The most distinctive residue of the site studied here was a loop phenylalanine, which lay beside a helix rich in acidic side chains and near a mixed polar and nonpolar strand. The target was a DUF7684 domain-containing protein from Rubinisphaera, and the binder was a 68-residue minibinder. All structures and changes in binding were predicted, and none was measured.

Target sequence: MRRISNATDFELWLSQLDSPFKFSSPFSGHEFTVMIVAADANISHIDRNSLSKELVRQGCRYAVCTGYDCSKWDDSIDIAFLETDPEFSPRDERLVMTTWHENESLNDVALFFRNNTSFDSFRAQHFLALVLGGDETMCNAVHSALRSSFR

Starting binder: KLHEYNHDTFVSGKKGARDLLAVELRAYPEDIAELFDRWLELKHESESPQEFYDAVAEYLDEFVKRKQ

A model of the two together, with the target as the first chain:
């Protein structure tokens, strides 16, 4: 996991994870926006649900999902958010939003991730891109898209 | 899809649809799997945040009637 921005008004980090997708936020307890790039077609629902719960628990407020089964990543994070409260009524101030992006370029998804992930109770300032599985070519493509979108 | 609409509208619609679901999740704990599955299905089928909210409201009304 590495920081790929030098800006003072935001942080941008890039990480690649393999199963079991052990996750630790780089943001020292700050809330964050995540871009999930699912580069492995064979991620189990158990691993997806586990990572989604950890992302929400560790401060994810917006998840931008792309790649393999990206709508299921959106689903998993929606459910993980609701399950943070035993009455399924988490506080509005803790709202988690999600989107899934099919048939969009990494550049378009990264642009959405940069510009469209703030709302009333959350201002996006801490940005994490997670590449799940894949190879160095995929990680370089994601890095390139982020550099273009986060100038 | 849903994110292509005005951002405030997207946030409000999705939050509203979650709020509708939460009421019945609390009331019908033996049916949580059905409720989540149908809610997620409607999320994927809906073409707008308003359509999503309305579809969830309609489904939950019929669900509650079946339980009475």
């Amino acid at each position: 996991m590495r920081r790929i921005s030098n800006a003072t008004d935001f942080e941008l980090w890039l990480s690649q994870l393999d199963s079991p997708f052990k996750f630790s936020s780089p943001f020292s307890g700050h809330e964050f926006t995540v871009m999930i790039v699912a580069a492995d077609a064979n991620i189990s629902h158990i691993d997806r649900n586990s990572l989604s719960k950890e992302l929400v628990r560790q401060g994810c407020r917006y998840a931008v999902c792309t790649g393999y089964d990206c709508s299921k990543w959106d689903d998993s994070i929606d459910i993980a958010f609701l399950e943070t409260d035993p009455e399924f009524s988490p506080r509005d101030e803790r709202l988690v939003m999600t989107t899934w992006h099919e048939n969009e370029s990494l550049n378009d998804v990264a642009l959405f991730f940069r510009n469209n992930t703030s709302f009333d109770s959350f201002r996006a300032q801490h940005f994490l891109a997670l590449v799940l599985g894949g190879d160095e070519t995929m990680c370089n493509a994601v890095h390139s898209a982020l550099r273009s979108s986060f100038r | 899809k849903l994110h292509e609409y005005n951002h405030d509208t997207f946030v409000s619609g999705k939050k509203g649809a979650r709020d509708l679901l939460a009421v019945e999740l609390r009331a019908y704990p033996e049916d949580i799997a059905e409720l989540f599955d149908r809610w997620l299905e409607l999320k994927h089928e809906s073409e707008s945040p308003q359509e999503f909210y309305d579809a969830v409201a309609e489904y939950l009304d019929e669900f509650v009637k079946r339980k009475q």

The starting design was the first baseline. Its first helix ran from target M97 to F88, and its second lay against the acidic helix.

## Candidate 1

K15A with R26H was predicted to weaken binding greatly. Binder K15 had formed a salt bridge with target D92, whereas alanine only grazed M97. H26 still touched target E87 but lacked the arginine's hydrogen bonds to S89 and the E87 backbone. Shortening either side chain may have removed a useful polar anchor.

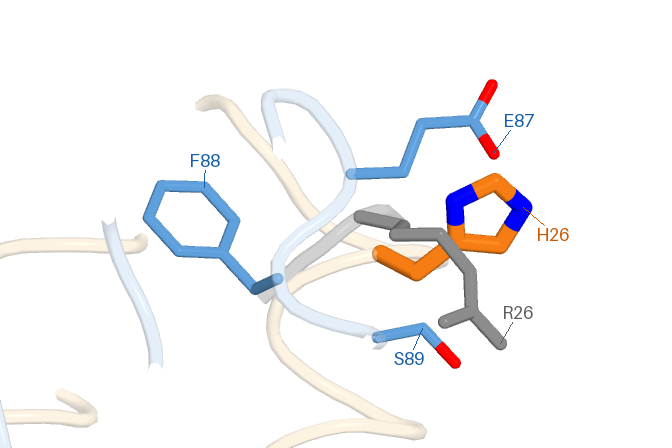
R26H near target E87, F88 and S89, with the old side chain gray, the new one orange and target residues blue. Each close-up shows one of several predicted models, with close polar atoms joined by dashes; the text goes by what most predictions agree on, which may be fewer bonds.

## Candidate 2

The K15Q/L25H variant lost much of its predicted affinity. It could not be placed reliably on the target, so its contacts were unknown. The mutations removed the charge that paired with target D92 and put a polar ring where leucine had met target F88.

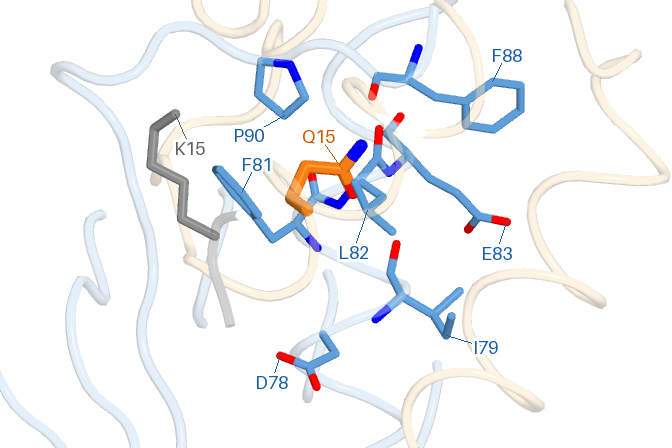
K15Q, overlaid on the baseline pose, with target residues including D78, F81, L82 and F88.

## Candidate 3

The computed affinity conferred by H3Y and F36Y far exceeded that of the baseline. In the binder's N-terminal loop, Y3 kept the histidine's contacts with target T99, H101 and F112 and added hydrogen bonds to H101, E104 and the W100 backbone. On the second helix, Y36 stayed against target I79 and L82 but exchanged contact with F88 for a hydrogen bond to E83.

Both sites apparently suited a ring with a polar tip, although the two contributions could not be separated. Both mutations entered the baseline.

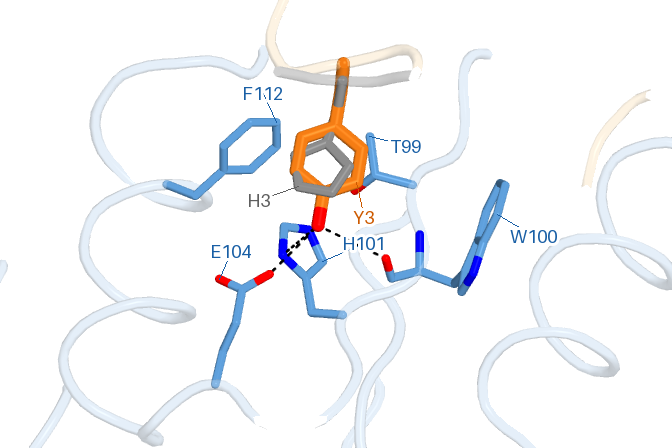
H3Y with target T99, W100, H101, E104 and F112.

## Candidate 4

K43S with H44V sharply weakened modelled binding. Binder K43 had formed salt bridges with target D74, D75 and D78, while serine offered only a hydrogen bond to D75. H44 had touched target S71 and W100 and hydrogen-bonded to D75, but valine merely brushed S71. Short, neutral side chains probably complemented this acidic patch poorly.

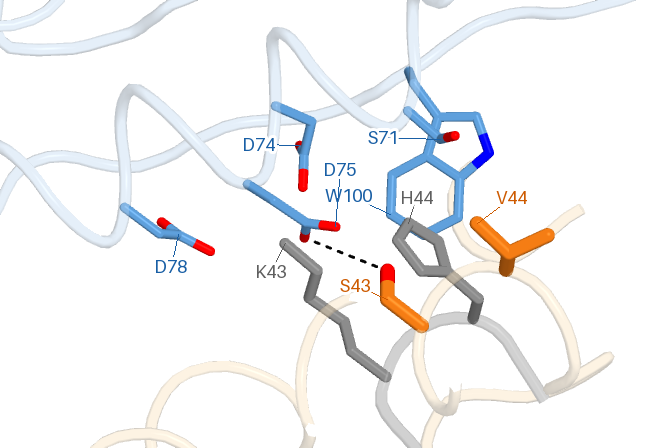
K43S and H44V with target S71, D74, D75, D78 and W100.

## Candidate 5

The V11M/L25F variant suffered a large loss of predicted affinity. Binder V11 had rested against target M97 and F119, and L25 against L82 and F88. Larger side chains may have crowded these nonpolar contacts, but no dependable binding mode emerged to show this.

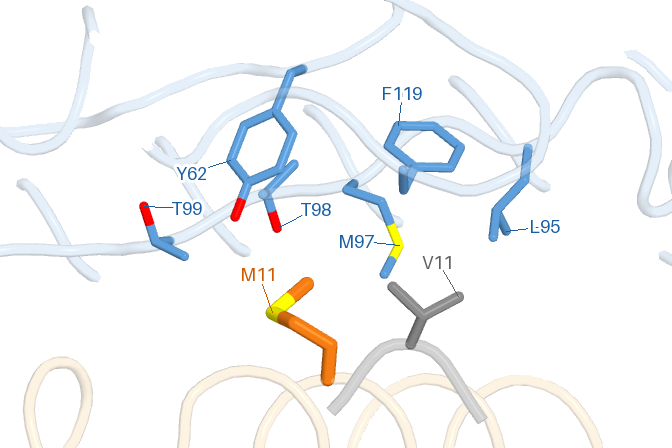
V11M with target Y62, L95, M97 and F119.

## Candidate 6

The affinity expected from Y3K and L25E fell far short of the baseline's. The binder's position became uncertain. Lysine removed the ring that had met target H101 and F112, and glutamate introduced charge where leucine had touched L82 and F88, so either could have disrupted a hydrophobic contact.

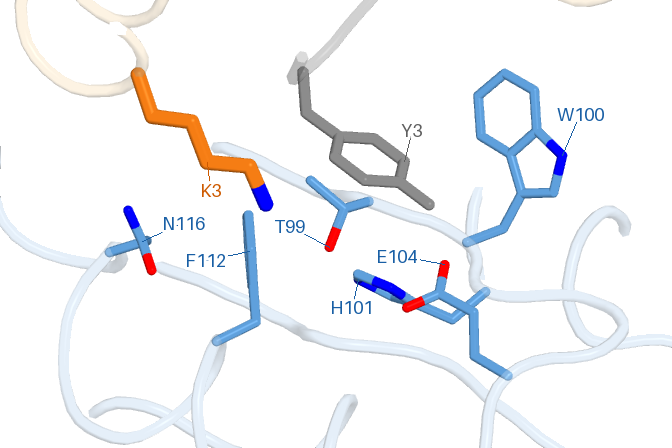
Y3K, overlaid on the baseline pose, with target T99, H101, E104 and F112.

## Candidate 7

R18N with Y36N was predicted to weaken binding substantially. On the first helix, R18 had touched target F81 and L82 and paired with D92, whereas asparagine reached only L82. N36 made no lasting contact, giving up target I79, L82 and E83. Asparagine seemed too small and polar to cover this part of the target helix.

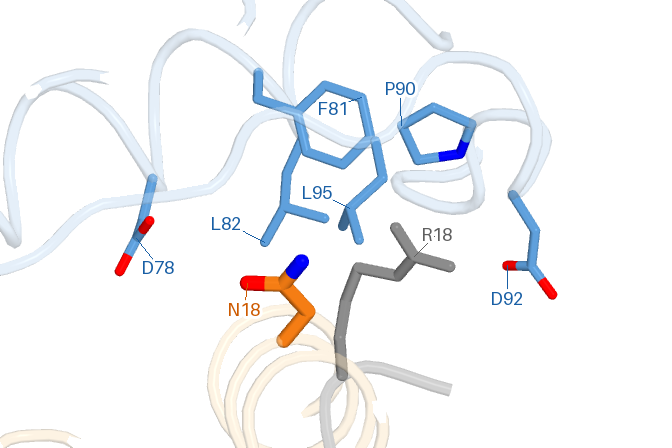
R18N with target F81, L82, D92 and L95.

## Candidate 8

The K15L/H44Y variant lost considerable affinity in the model. L15 retained contact with target L95 but lost the salt bridge to D92. Y44 only skimmed target S71 and E102, without the histidine's hydrogen bond to D75 or its contact with W100. The larger ring may have fitted poorly there.

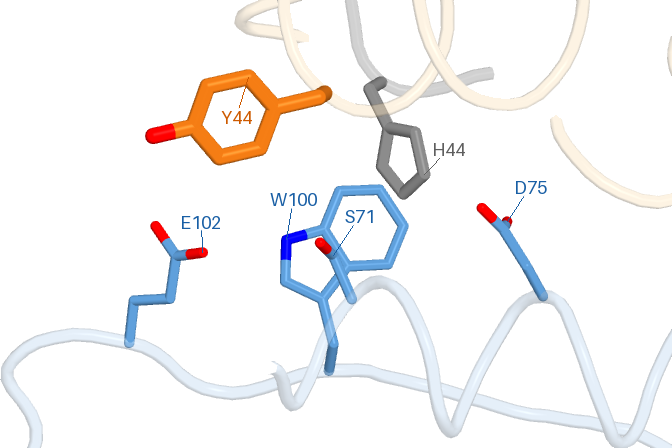
H44Y with target S71, D75, W100 and E102.

## Candidate 9

The predicted affinity conferred by R18F and A22L exceeded that of the baseline. F18 gave up the arginine's salt bridge with target D92 but lay against D78, F81, L82 and L95. L22 extended the alanine's contact with target F88 to L82 and P90. Together they probably covered this largely nonpolar surface more fully.

Binder K15 also switched its salt bridge from target D92 to D120, and binder R26 engaged the F88 backbone. Both mutations joined H3Y and F36Y in the baseline.

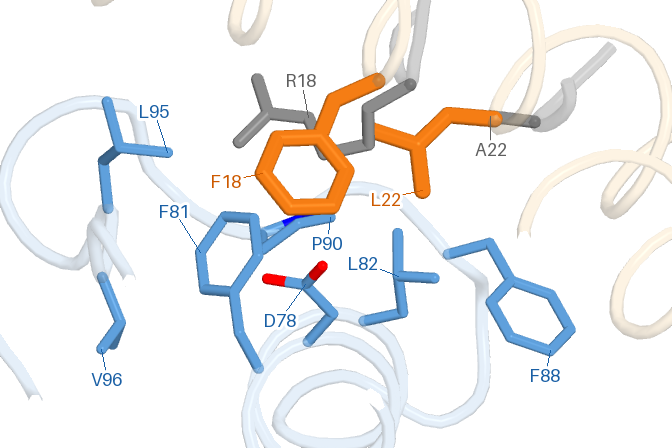
R18F and A22L with target F81, L82, F88, P90 and L95.

## Candidate 10

F10H with K43L greatly weakened computed binding. No trustworthy complex was obtained. Histidine made the ring facing target M97 and T99 more polar, and leucine could not replace the lysine's salt bridges with target D74, D75 and D78.

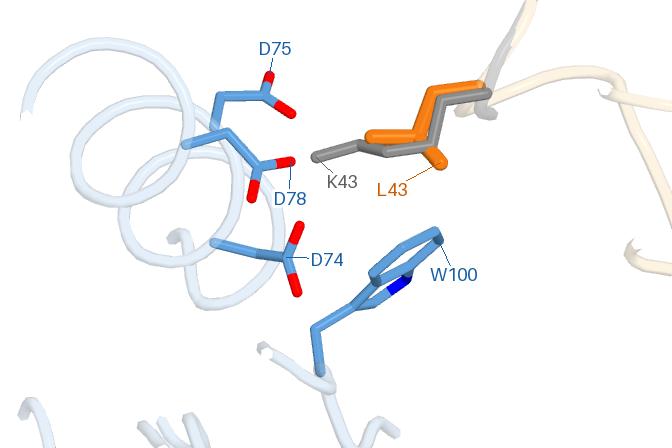
K43L, overlaid on the baseline pose, with target D74, D75, D78 and W100.

## Candidate 11

The K14Q/L21I variant lost much of its modelled affinity. Q14 still touched target M97 but lacked the lysine's salt bridge to D78 and hydrogen bond to T98. Binder L21 had only grazed target L82, and isoleucine lost that contact. Position 14 seemed the likelier cause, although it was not tested alone.

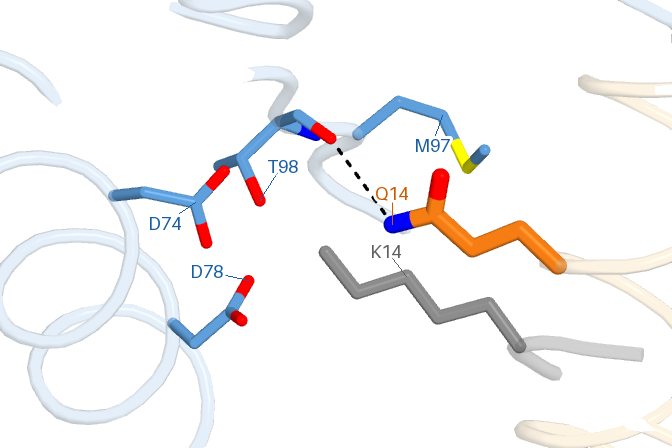
K14Q with target D74, D78, M97 and T98.

## Candidate 12

The affinity computed for K14R and L25N trailed the baseline's by a wide margin. The binding mode was unresolved. Arginine preserved the charge that paired with target D78, so its bulkier tip may have fitted badly, or asparagine may have been too polar for target F88.

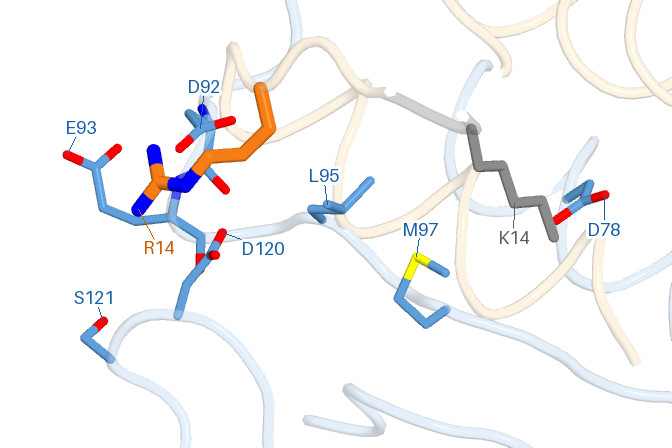
K14R, overlaid on the baseline pose, with target D78, D92, M97 and D120.

## Candidate 13

I32M with W39K was expected to weaken binding severely. On the second helix, I32 had touched target F88 and W39 had lain against D78. Both gave way to flexible side chains, and although lysine might have paired with D78, the binder found no reliable placement. Contacts therefore could not explain the result.

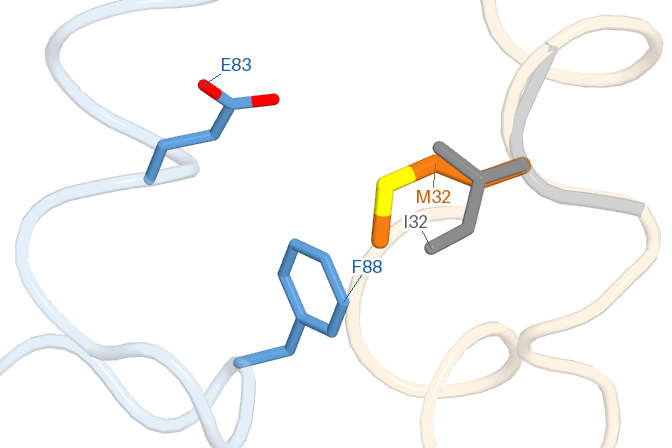
I32M, overlaid on the baseline pose, with target E83 and F88.

## Candidate 14

The F18V/W39H variant showed a steep drop in predicted affinity. Its arrangement on the target was uncertain. Valine was probably too small to span target F81, L82 and L95 as phenylalanine had, and histidine offered target D78 less surface than tryptophan.

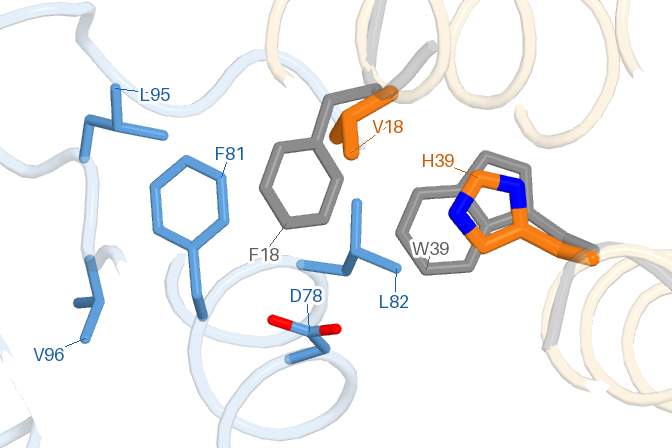
F18V and W39H, overlaid on the baseline pose, with target D78, F81, L82 and L95.

## Candidate 15

The modelled affinity conferred by L25Y and H44R lay far below the baseline's. No convincing complex formed in the model. Tyrosine added bulk and a hydroxyl beside target F88, while arginine, despite a charge suited to target D75, may not have reproduced the histidine's fit against S71 and W100.

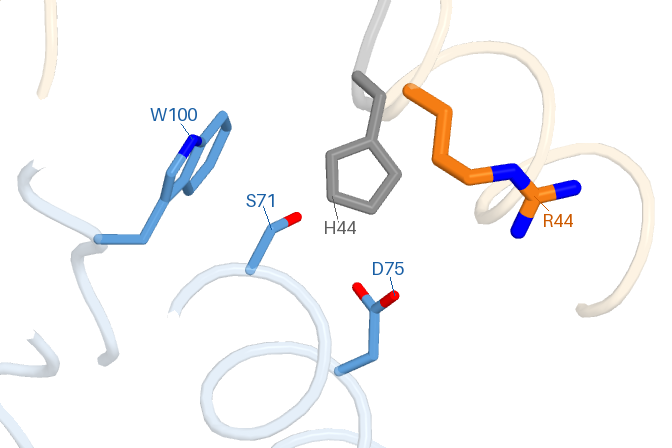
H44R with target S71, D75 and W100.

## Candidate 16

K1Y with Y3W strongly weakened predicted binding. The binder's terminal lysine had formed a salt bridge with target E102, whereas Y1 made no persistent contact. W3 touched target H101 and E104 but lost the hydrogen bonds to them and the contacts with T99 and F112. Tryptophan, which lacks the tyrosine hydroxyl, apparently matched this site less well.

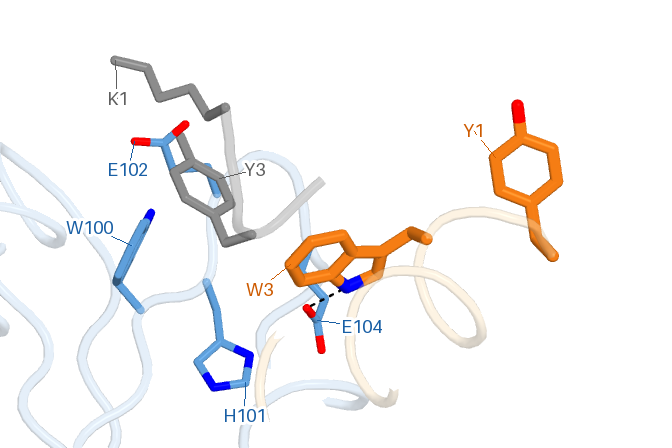
Y3W and K1Y, with the baseline binder overlaid on the new pose, near target W100, H101, E102 and E104.

## Candidate 17

The L21F/W39Y variant lost a great deal of computed affinity. F21 made fuller contact with target L82 than leucine had, while Y39 scarcely reached target D78, against which tryptophan had rested. These modest shifts did not fully explain so large a loss.

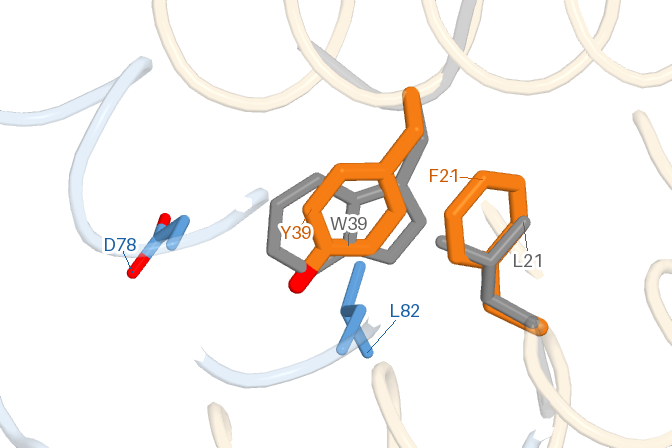
W39Y and L21F with target D78 and L82.

## Final design and preferences of the site

Candidate 9, carrying H3Y, R18F, A22L and F36Y, was the best design overall. Its interface was modelled with confidence, and it was predicted to bind far better than the starting design.

Final binder: KLYEYNHDTFVSGKKGAFDLLLVELRAYPEDIAELYDRWLELKHESESPQEFYDAVAEYLDEFVKRKQ

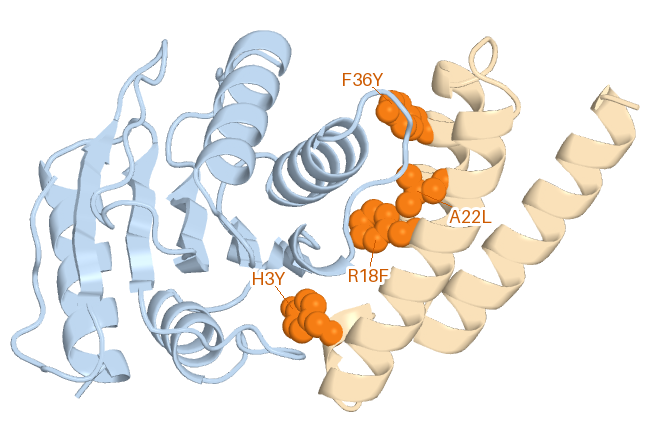
The final complex, with the target pale blue, the binder pale orange and side chains differing from the start shown as orange spheres.

Because mutations came in pairs, preferences at single positions remained inferences. The predictions favored large nonpolar side chains at binder positions 18 and 22, covering target F81, L82, F88, P90 and L95. They favored tyrosine at 3 and 36, where a ring could rest on the surface and also hydrogen-bond to target H101 and E104, or to E83. Around the acidic helix, they favored keeping binder K14, K43 and H44, with W39 alongside. Binder F10 and V11 covered target M97, while K1, K15 and R26 supplied polar contacts at the edges.

The predictions disfavored removing the lysines facing the target's aspartates, placing small side chains at 18 or 36, and replacing H44 or W39. Every pair that changed binder L25 beside target F88, whether to a polar, charged or aromatic residue, also fared much worse.